# Reshaping a minibinder against a DUF35 protein

The target, a DUF35 domain-containing protein from Pseudomonadota, poses a mixed chemical problem. Aromatic and aliphatic side chains lie across its strands and loops, beside backbone groups that need hydrogen-bond partners. A binder has to cover the greasy patches without stranding the polar atoms.

Target sequence: MSSVQTEIPLDPNSRPHWEAATRGVLLVQRCTDCGTHRFPAAWQCAHCHGRNAEWVALSGLGRIESFCTFHKAYWPSVRDQLPYTVVQVMLDEGVRYMSSMAGNPGPQMQIGLRVRAWFDPVSPTLTLIRFAPADAPAPRS

Starting minibinder, 88 residues: GEEDEEVEAFLSALVSLAELIFGPAVARKAVKKKSKKEKRKMYRALKRIVKKYGLAENSDMSPALGLHAFLALDAGDDPEEGFDFKRQ

The two are predicted to dock like this:
């Protein structure tokens, strides 16, 4: 399916994020000049243009701002998981994160839904960060 | 041209999203071996979808719709079908 070579993140500057995901931690940059959180990693803060940042762990809690549910599969990885829902999450710390819901959220799916990060170990070396309704156990994907 | 720069910027956003949802291996495959003409065709399909749903082209959800359109055209399917979208 995947080799270790092809599972290396596309952006080496985001490597801390992906390493932390394997430990169940949602790690993003925080500008040390103004406090703005951001992901993916960037050399300059979009808010204040400062060039100093630190990596910080976030709670994993947020709310759905938009979503799209897809009913067609063009990848083997989603063929048995239809429908899948891509989400834009506003994390509590004020940074947006794009991902998918873990499993089928059912009738709870709506703008403003409270969600929590769900860490999906898709291989020994890669964990994706998905979201599930905050008030329910994460489904098995 | 300027459209080509817009297409490449969009594809960069699309690849980043594919990595977050499906992982880097899928993201690398998503754009591999596409000609400039194919990339432009797929970007133009995205613009039709964005117009149909009244979205700004720079909406955070546009890369997801673009990835769908990209894959649908590659598979010979209709890029404007197969999804339900909700926005803030």
């Amino acid at each position: 399916m995947s080799s270790v070579q092809t599972e290396i993140p596309l952006d080496p500057n985001s490597r801390p994020h992906w390493e932390a995901a394997t430990r169940g931690v949602l790690l993003v940059q925080r500008c040390t000049d103004c406090g703005t959180h951001r992901f993916p990693a960037a050399w300059q803060c979009a808010h204040c243009h400062g060039r100093n940042a630190e990596w910080v762990a976030l709670s994993g809690l947020g709310r759905i701002e938009s979503f799209c549910t897809f009913h067609k599969a063009y990848w083997p990885s989603v063929r048995d998981q239809l429908p899948y829902t891509v989400v834009q999450v506003m994390l509590d710390e004020g940074v947006r994160y794009m991902s998918s819901m873990a499993g089928n959220p059912g009738p709870q799916m709506q703008i403003g839904l409270r969600v929590r990060a769900w860490f999906d170990p898709v291989s020994p070396t890669l964990t994706l960060i998905r979201f599930a309704p905050a008030d329910a156990p994460a489904p098995r994907s | 041209g300027e459209e080509d720069e817009e297409v490449e910027a969009f594809l960069s956003a699309l690849v980043s999203l594919a990595e977050l949802i499906f992982g880097p291996a899928v993201a690398r495959k998503a754009v591999k071996k596409k000609s400039k003409k194919e990339k432009r065709k797929m970007y133009r399909a995205l613009k039709r979808i964005v117009k149909k749903y009244g979205l700004a082209e720079n909406s955070d959800m546009s890369p997801a719709l673009g990835l769908h359109a990209f894959l649908a055209l590659d598979a010979g399917d209709d890029p404007e079908e197969g999804f339900d979208f909700k926005r803030q």

Every structure and outcome here is predicted by computation, and none is measured. Each mutant is built from, and compared with, the best design so far, called the parent sequence. All swaps are in the binder.

## 1. Methionine in place of Ile21, isoleucine in place of Gly23

Ile21, in helix 1, rests against target Val86 and Ser99, and its backbone hydrogen-bonds to target Arg130. Gly23, in the following turn, grazes target Leu126 and Leu128. Owing to these swaps, the complex is predicted to weaken greatly.

Met21 keeps the packing but loses the hydrogen bond, while Ile23 meets target Trp75. Binder Arg28 loses its bond to the backbone of target Ile8, suggesting that the region around the turn is displaced.

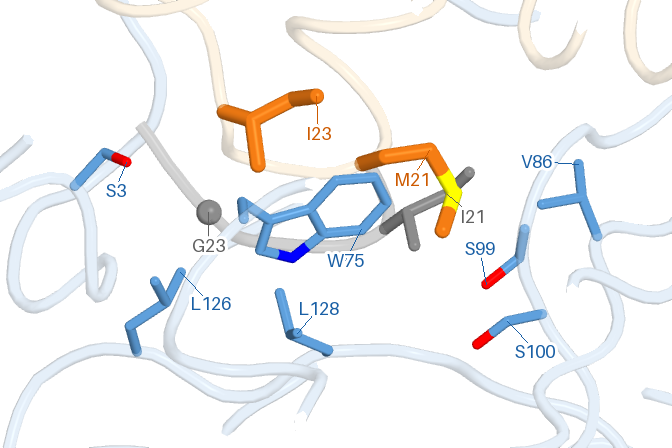
Methionine in place of Ile21 and isoleucine in place of Gly23, with old side chains gray, new ones orange, and target residues including Trp75, Val86 and Ser99 blue. Throughout, dashed lines are the polar contacts of just the one model drawn; some don't hold up in repeat predictions, and the text doesn't count them.

## 2. Histidine in place of Val26, alanine in place of Val31

In helix 2, Val26 touches target Trp75, and Val31 has no lasting contact. With the parent sequence as the baseline, the pair raises predicted affinity and is carried forward.

His26 stays against Trp75 and adds a hydrogen bond to target Ser77, and binder Lys29 also reaches the tryptophan. Ala31 makes no steady contact, so the likelier contributor is histidine, whose ring offers both a flat face and polar nitrogens.

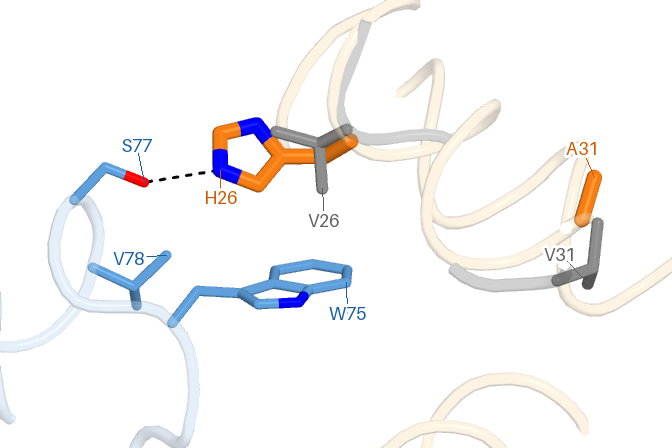
Histidine in place of Val26 and alanine in place of Val31, with target Trp75, Ser77 and Val78.

## 3. Glutamate in place of Arg28, glycine in place of Met61

Arg28, in helix 2, bonds to the backbone of target Ile8 and touches target Leu10. Met61, in helix 4, nestles among target Ser66, Phe67, Cys68, Val86 and Met98. When you put both swaps into the binder, predicted affinity falls steeply.

Glu28 still touches Leu10, but a carboxylate cannot donate the lost hydrogen bond. Gly61 only skims the target, probably leaving a hydrophobic hollow unfilled.

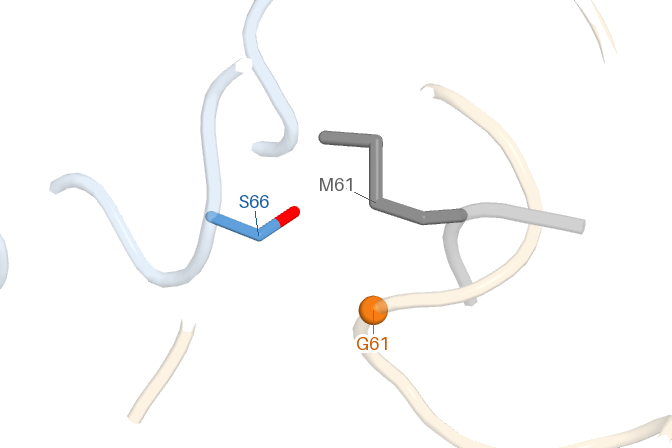
Glycine in place of Met61 near target Ser66, with the old binder overlaid on the new pose.

## 4. Arginine in place of Leu20, serine in place of Pro24

Leu20, in helix 1, lies against target Trp18 and Phe39. Pro24 opens helix 2 beside target Glu7, Ile8 and Leu126. If these swaps are introduced, the predicted verdict for binding is severe impairment.

Arg20 reaches the same rings, but Ser24 hardly engages, and binder Glu19 lets go of target Leu10 and Trp18. Partly burying a charge and losing the rigid proline may both be costly.

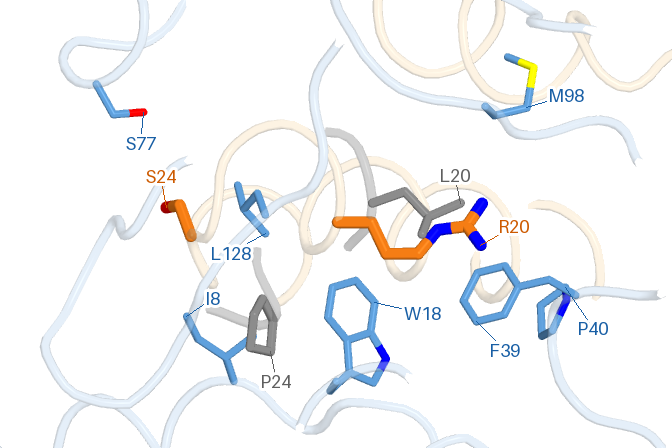
Arginine in place of Leu20 and serine in place of Pro24, with target Ile8, Trp18 and Phe39.

## 5. Glycine in place of Met61, leucine in place of His68

Met61 covers the target strands around Phe67 and Val86, while His68, further along binder helix 4, meets target Phe70. The pair is worth a look, because it badly impairs modelled binding.

Leu68 retains the phenylalanine contact, but Gly61 has no steady partner and the binder shifts. Both mutants with Gly61 fare poorly, which suggests that methionine helps seat this helix.

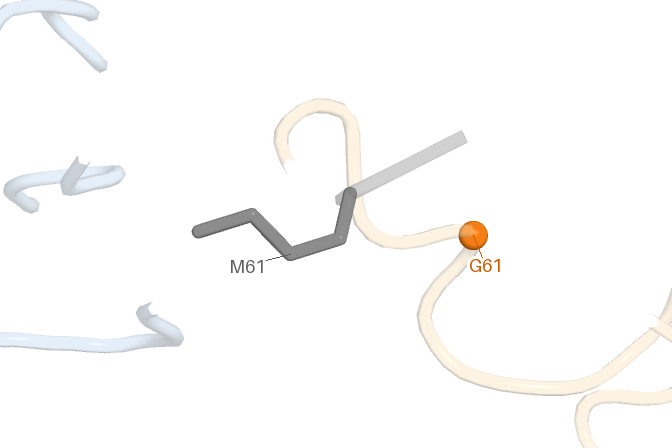
Glycine in place of Met61, with the old binder overlaid on the new pose and no target residue near enough to draw.

## 6. Leucine in place of Phe22, phenylalanine in place of Gly23

Phe22 ends helix 1 among target Trp75, Val78 and Tyr84, and binder Gly23 only brushes the surface. Tried together, the swaps make binding drop sharply, per model.

Leu22 no longer reaches Val78. Phe23 finds target Ile8, Val122 and Leu126, yet binder Glu19 loses its hold on target Leu10 and Trp18. Bulk in the turn seems to win contacts at its neighbours' expense.

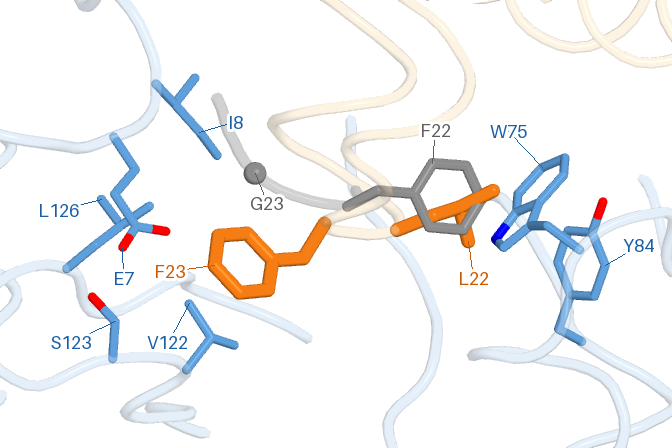
Leucine in place of Phe22 and phenylalanine in place of Gly23, with target Ile8, Trp75, Tyr84, Val122 and Leu126.

## 7. Lysine in place of Ala72, arginine in place of Lys86

Ala72, in helix 4, touches target Tyr74. Lys86, in the binder's tail, pairs backbone to backbone with target Phe67. Owing to these swaps, the modelled complex weakens greatly.

The new lysine hydrogen-bonds to Tyr74 but sits near the target's own Lys72, where repulsion is likely. Arg86 loses the backbone pairing, as does binder Gly82 with target His71, so the tail appears to loosen.

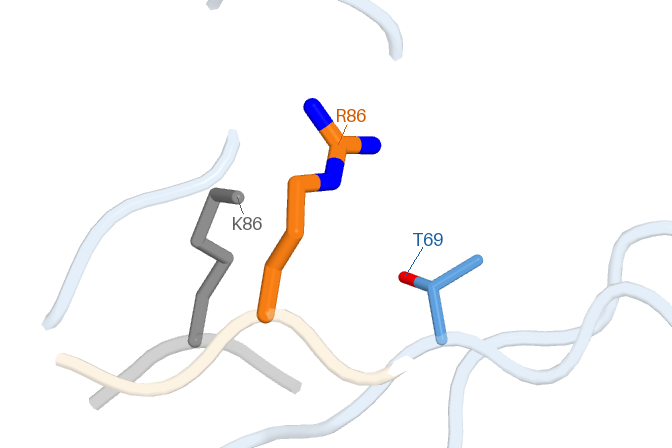
Arginine in place of Lys86 near target Thr69, with the old binder overlaid on the new pose.

## 8. Alanine in place of Pro24, glycine in place of Leu71

Pro24 contacts target Glu7, Ile8 and Leu126, while binder Leu71, in helix 4, leans on target Tyr74 and Trp75. Against the parent sequence, this mutant lowers predicted affinity.

Both smaller residues make only glancing contact. Binder Leu67 gains Trp75 as binder Phe22 loses it, a rearrangement that apparently cannot replace the missing nonpolar surface.

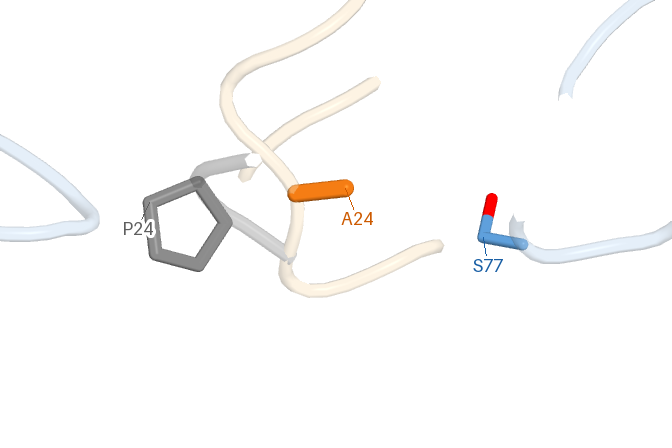
Alanine in place of Pro24 near target Ser77, with the old binder overlaid on the new pose.

## 9. Tyrosine in place of Ile21, glutamine in place of Phe83

Ile21 sits against target Val86 and Ser99, and Phe83, in the binder's tail, covers target Cys68 and Phe70. When you put these swaps into the binder, expected affinity falls a long way.

No reliable pose emerges, so contacts cannot explain the result. Crowding by tyrosine and the loss of an aromatic cover remain guesses.

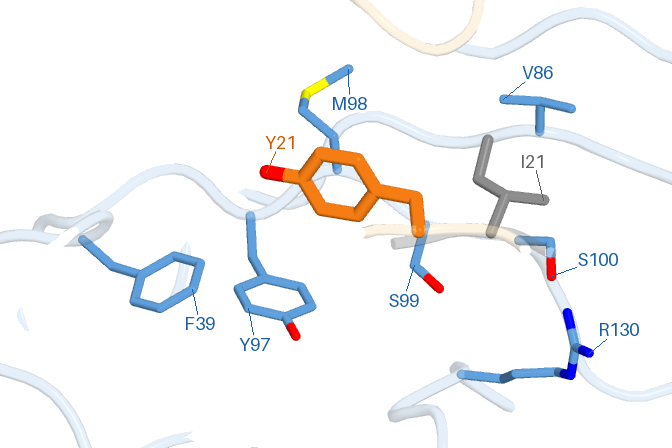
Tyrosine in place of Ile21, with target Val86, Ser99 and Arg130.

## 10. Tyrosine in place of Ala72, leucine in place of Gly82

Ala72 adjoins target Tyr74, and the binder's loop residue Gly82 shares a backbone hydrogen bond with target His71. If both swaps are introduced, the computed verdict for binding is heavy impairment.

Tyr72 contacts target Lys72 instead, and Leu82 touches target Phe70 but forfeits the backbone bond. Binder Asp77 and Asp84 lose their bonds to target Tyr74 and His71, respectively. This stretch probably has little room for large side chains.

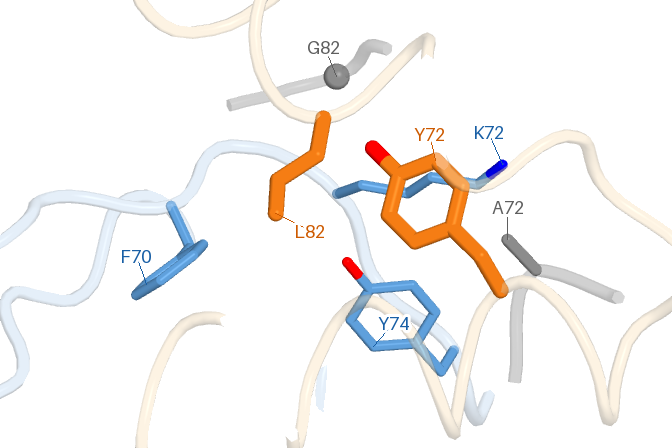
Tyrosine in place of Ala72 and leucine in place of Gly82 near target Phe70, Lys72 and Tyr74, with the old binder overlaid on the new pose.

## 11. Isoleucine in place of Leu20, leucine in place of Gly23

Leu20 meets target Trp18 and Phe39, and binder Gly23 skims target Leu126 and Leu128. With this pair tried, binding drops steeply, per model.

Ile20 loses both rings, Leu23 merely grazes target Ile8, and binder Leu17 leaves target Met98. Isoleucine branches nearer the backbone than leucine and may fit poorly, though filling the turn could also be responsible.

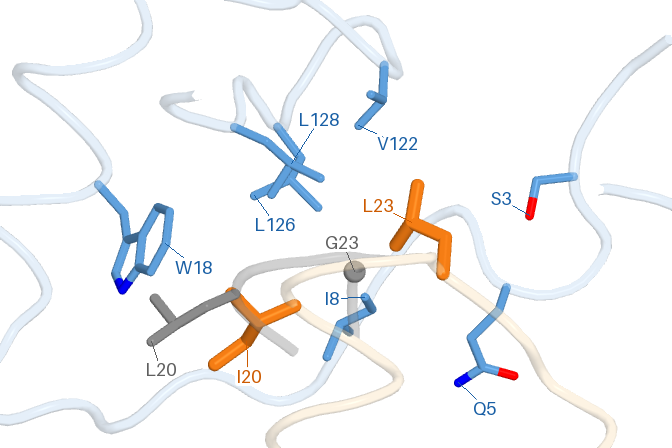
Isoleucine in place of Leu20 and leucine in place of Gly23, with target Ile8, Trp18, Leu126 and Leu128.

## 12. Glutamine in place of Glu19, lysine in place of Ala25

Glu19, in helix 1, touches target Leu10 and Trp18 and bonds to the Leu10 backbone. Ala25, in binder helix 2, has no steady partner. Owing to these swaps, the complex is predicted to strengthen, and the mutant becomes the parent sequence.

Gln19 keeps the packing without the hydrogen bond, and Lys25 stays free. Elsewhere, binder Leu67 gains target Trp75. The contacts give no clear explanation, though a less negative binder may suit the target loop bearing Glu7 and Asp11.

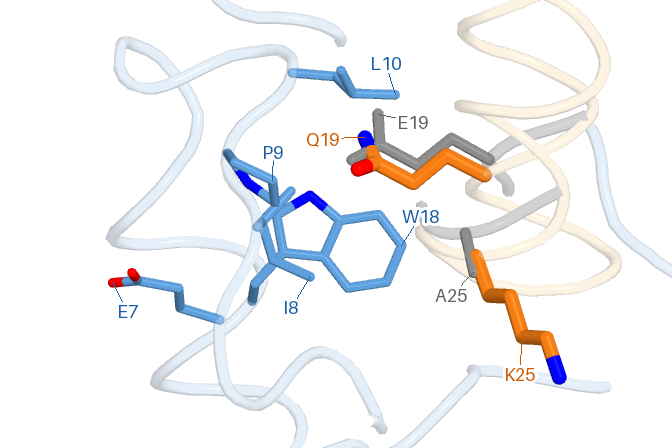
Glutamine in place of Glu19 and lysine in place of Ala25, with target Glu7, Leu10 and Trp18.

## 13. Leucine in place of Ile21, valine in place of Leu67

Ile21 engages target Val86, Ser99 and Arg130, while Leu67 extends from binder helix 4 to target Trp75. With the parent sequence as the baseline, the swaps greatly lower predicted affinity.

Leu21 preserves the old contacts and adds target Ser100, whereas the shorter Val67 loses the tryptophan. That loss may matter, but earlier parent sequences sometimes lack this contact too, so the contacts explain the large drop only partly.

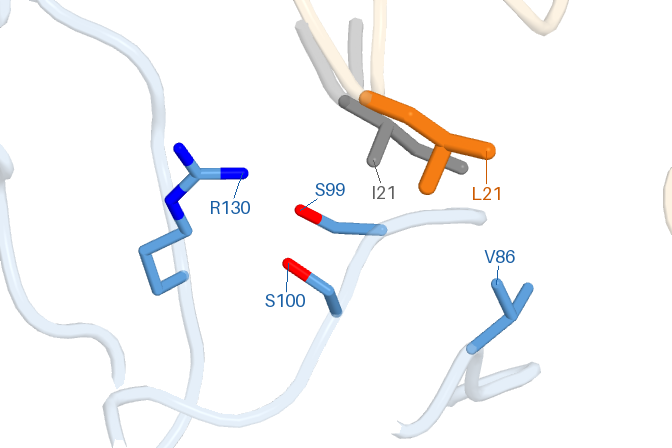
Leucine in place of Ile21, with target Val86, Ser99, Ser100 and Arg130.

## 14. Glutamate in place of Gln19, glycine in place of His26

Gln19 lies against target Leu10 and Trp18, and binder His26 links target Trp75 and Ser77. When you put these swaps into the binder, modelled affinity falls sharply.

Glu19 recovers its bond to the Leu10 backbone but misses Trp18. Gly26 scarcely reaches Trp75 and loses Ser77. Since earlier parent sequences tolerate Glu19, removing histidine for a helix-destabilizing glycine is probably the larger cost.

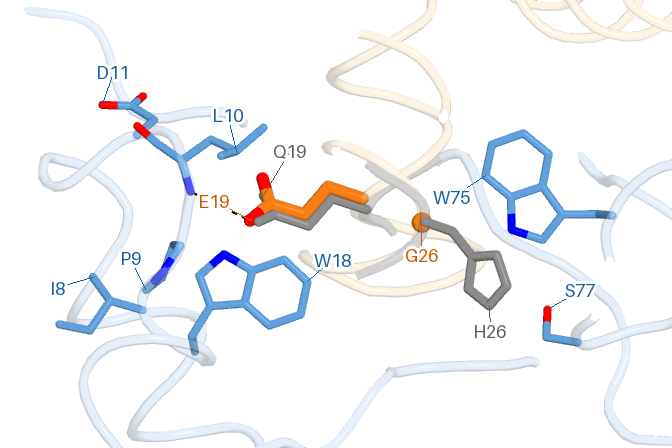
Glutamate in place of Gln19 and glycine in place of His26, with target Leu10, Trp18, Trp75 and Ser77.

## 15. Valine in place of Ala27, phenylalanine in place of Met61

Ala27, in helix 2, touches target Leu10, and binder Met61 lies among target Ser66, Phe67, Val86, Val87 and Met98. If the pair is introduced, the expected verdict for binding is severe impairment.

Phe61 adds target Cys68 and Gln88, but Val27 loses Leu10. Binder Gln19, Leu20 and Phe22 also shed contacts, which suggests that helix 1 is nudged out of position.

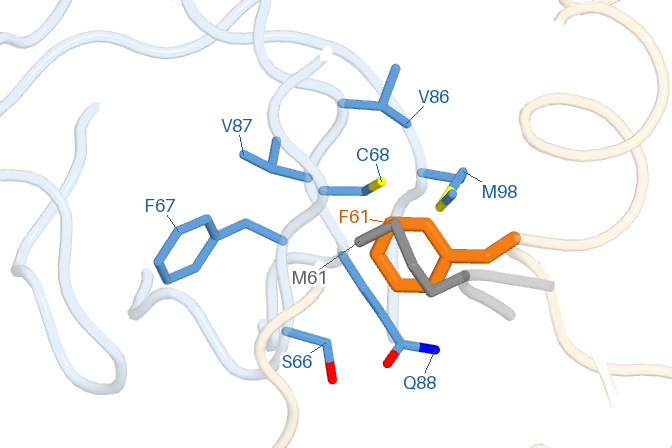
Phenylalanine in place of Met61, with target Phe67, Cys68, Val86 and Met98.

## 16. Phenylalanine in place of Met61, glutamine in place of Asp84

Met61 occupies the same patch of strands. Asp84, in the binder's tail, pairs with the backbone of target Thr69 and bonds to target His71. The combination is worth a look, because it impairs predicted binding.

Gln84 keeps those bonds and Phe61 again spreads wider, while binder Phe85 loses target Ser66. A rigid ring may fit less comfortably than flexible methionine. The drop is smaller than in mutant 15, hinting that Val27 adds its own penalty there.

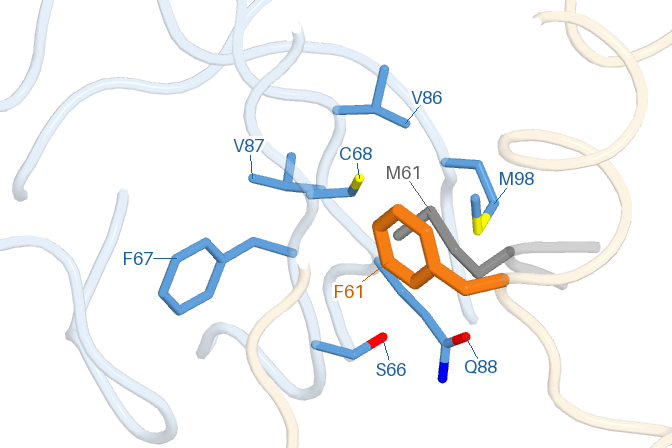
Phenylalanine in place of Met61, with target Ser66, Val87, Gln88 and Met98.

## 17. Valine in place of Ile21, isoleucine in place of Phe85

Ile21 contacts target Val86, Ser99 and Arg130, and Phe85, in the binder's tail, covers target Ser66 and Cys68. Tried together, the swaps make binding rise, per model, and both are kept.

Val21 gives up Val86 but retains Ser99 and the backbone bond to Arg130. Ile85 stays on Cys68. Binder Leu20 regains target Met98, and binder Asp60 bonds to Ser66, although it nears the like-charged target Glu65. Binder Lys86 loses its backbone pairing. Smaller branched side chains may let the surfaces settle together, but neither swap is tested alone.

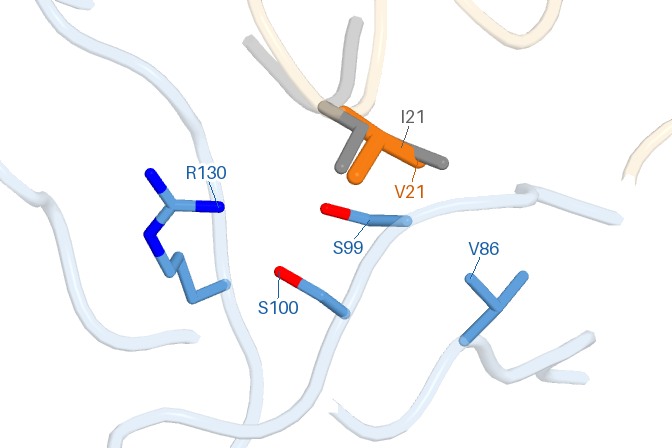
Valine in place of Ile21, with target Val86, Ser99, Ser100 and Arg130.

## The resulting design and what the target wants

Mutant 17 is the best design, predicted to bind far better than the start. It carries Gln19, Val21, Lys25, His26, Ala31 and Ile85.

Final sequence: GEEDEEVEAFLSALVSLAQLVFGPKHARKAAKKKSKKEKRKMYRALKRIVKKYGLAENSDMSPALGLHAFLALDAGDDPEEGFDIKRQ

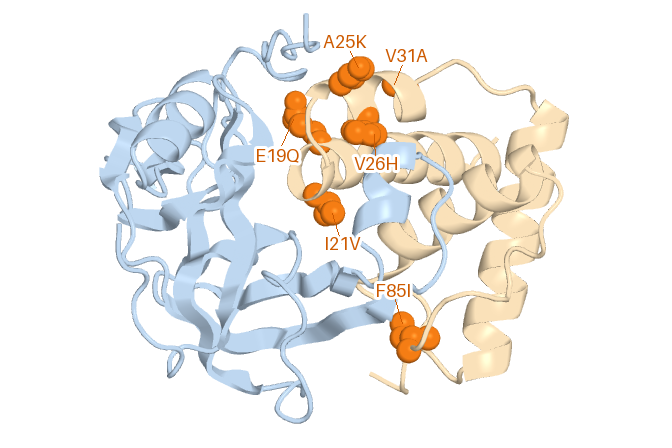
The whole final complex, with the target pale blue, the binder pale orange and side chains that differ from the start as orange spheres.

Because the swaps come in pairs, preferences at single positions are inferences. In binder helix 1, the predictions favor neutral glutamine at 19, leucine at 20 against target Trp18 and Phe39, a compact beta-branched residue at 21, and phenylalanine at 22 beside target Trp75 and Tyr84. They favor glycine and proline at the turn, followed by histidine at 26 for target Trp75 and Ser77, alanine at 27, and arginine at 28 as a donor to the target backbone.

In binder helix 4, the predictions favor flexible methionine at 61, leucines at 67 and 71 along the target's Tyr74 and Trp75 loop, and a small residue at 72. The tail does best lying along the target backbone, with glycine at 82 and hydrophobic side chains at 83 and 85.

The predictions argue against bulk at binder positions 23, 72 and 82, charge at 20, positive charge near target Lys72, and glycine at 26, 61 or 71. Larger side chains often add contacts here while predicted binding falls, so preserving the neighbours' fit appears to matter more than touching extra surface.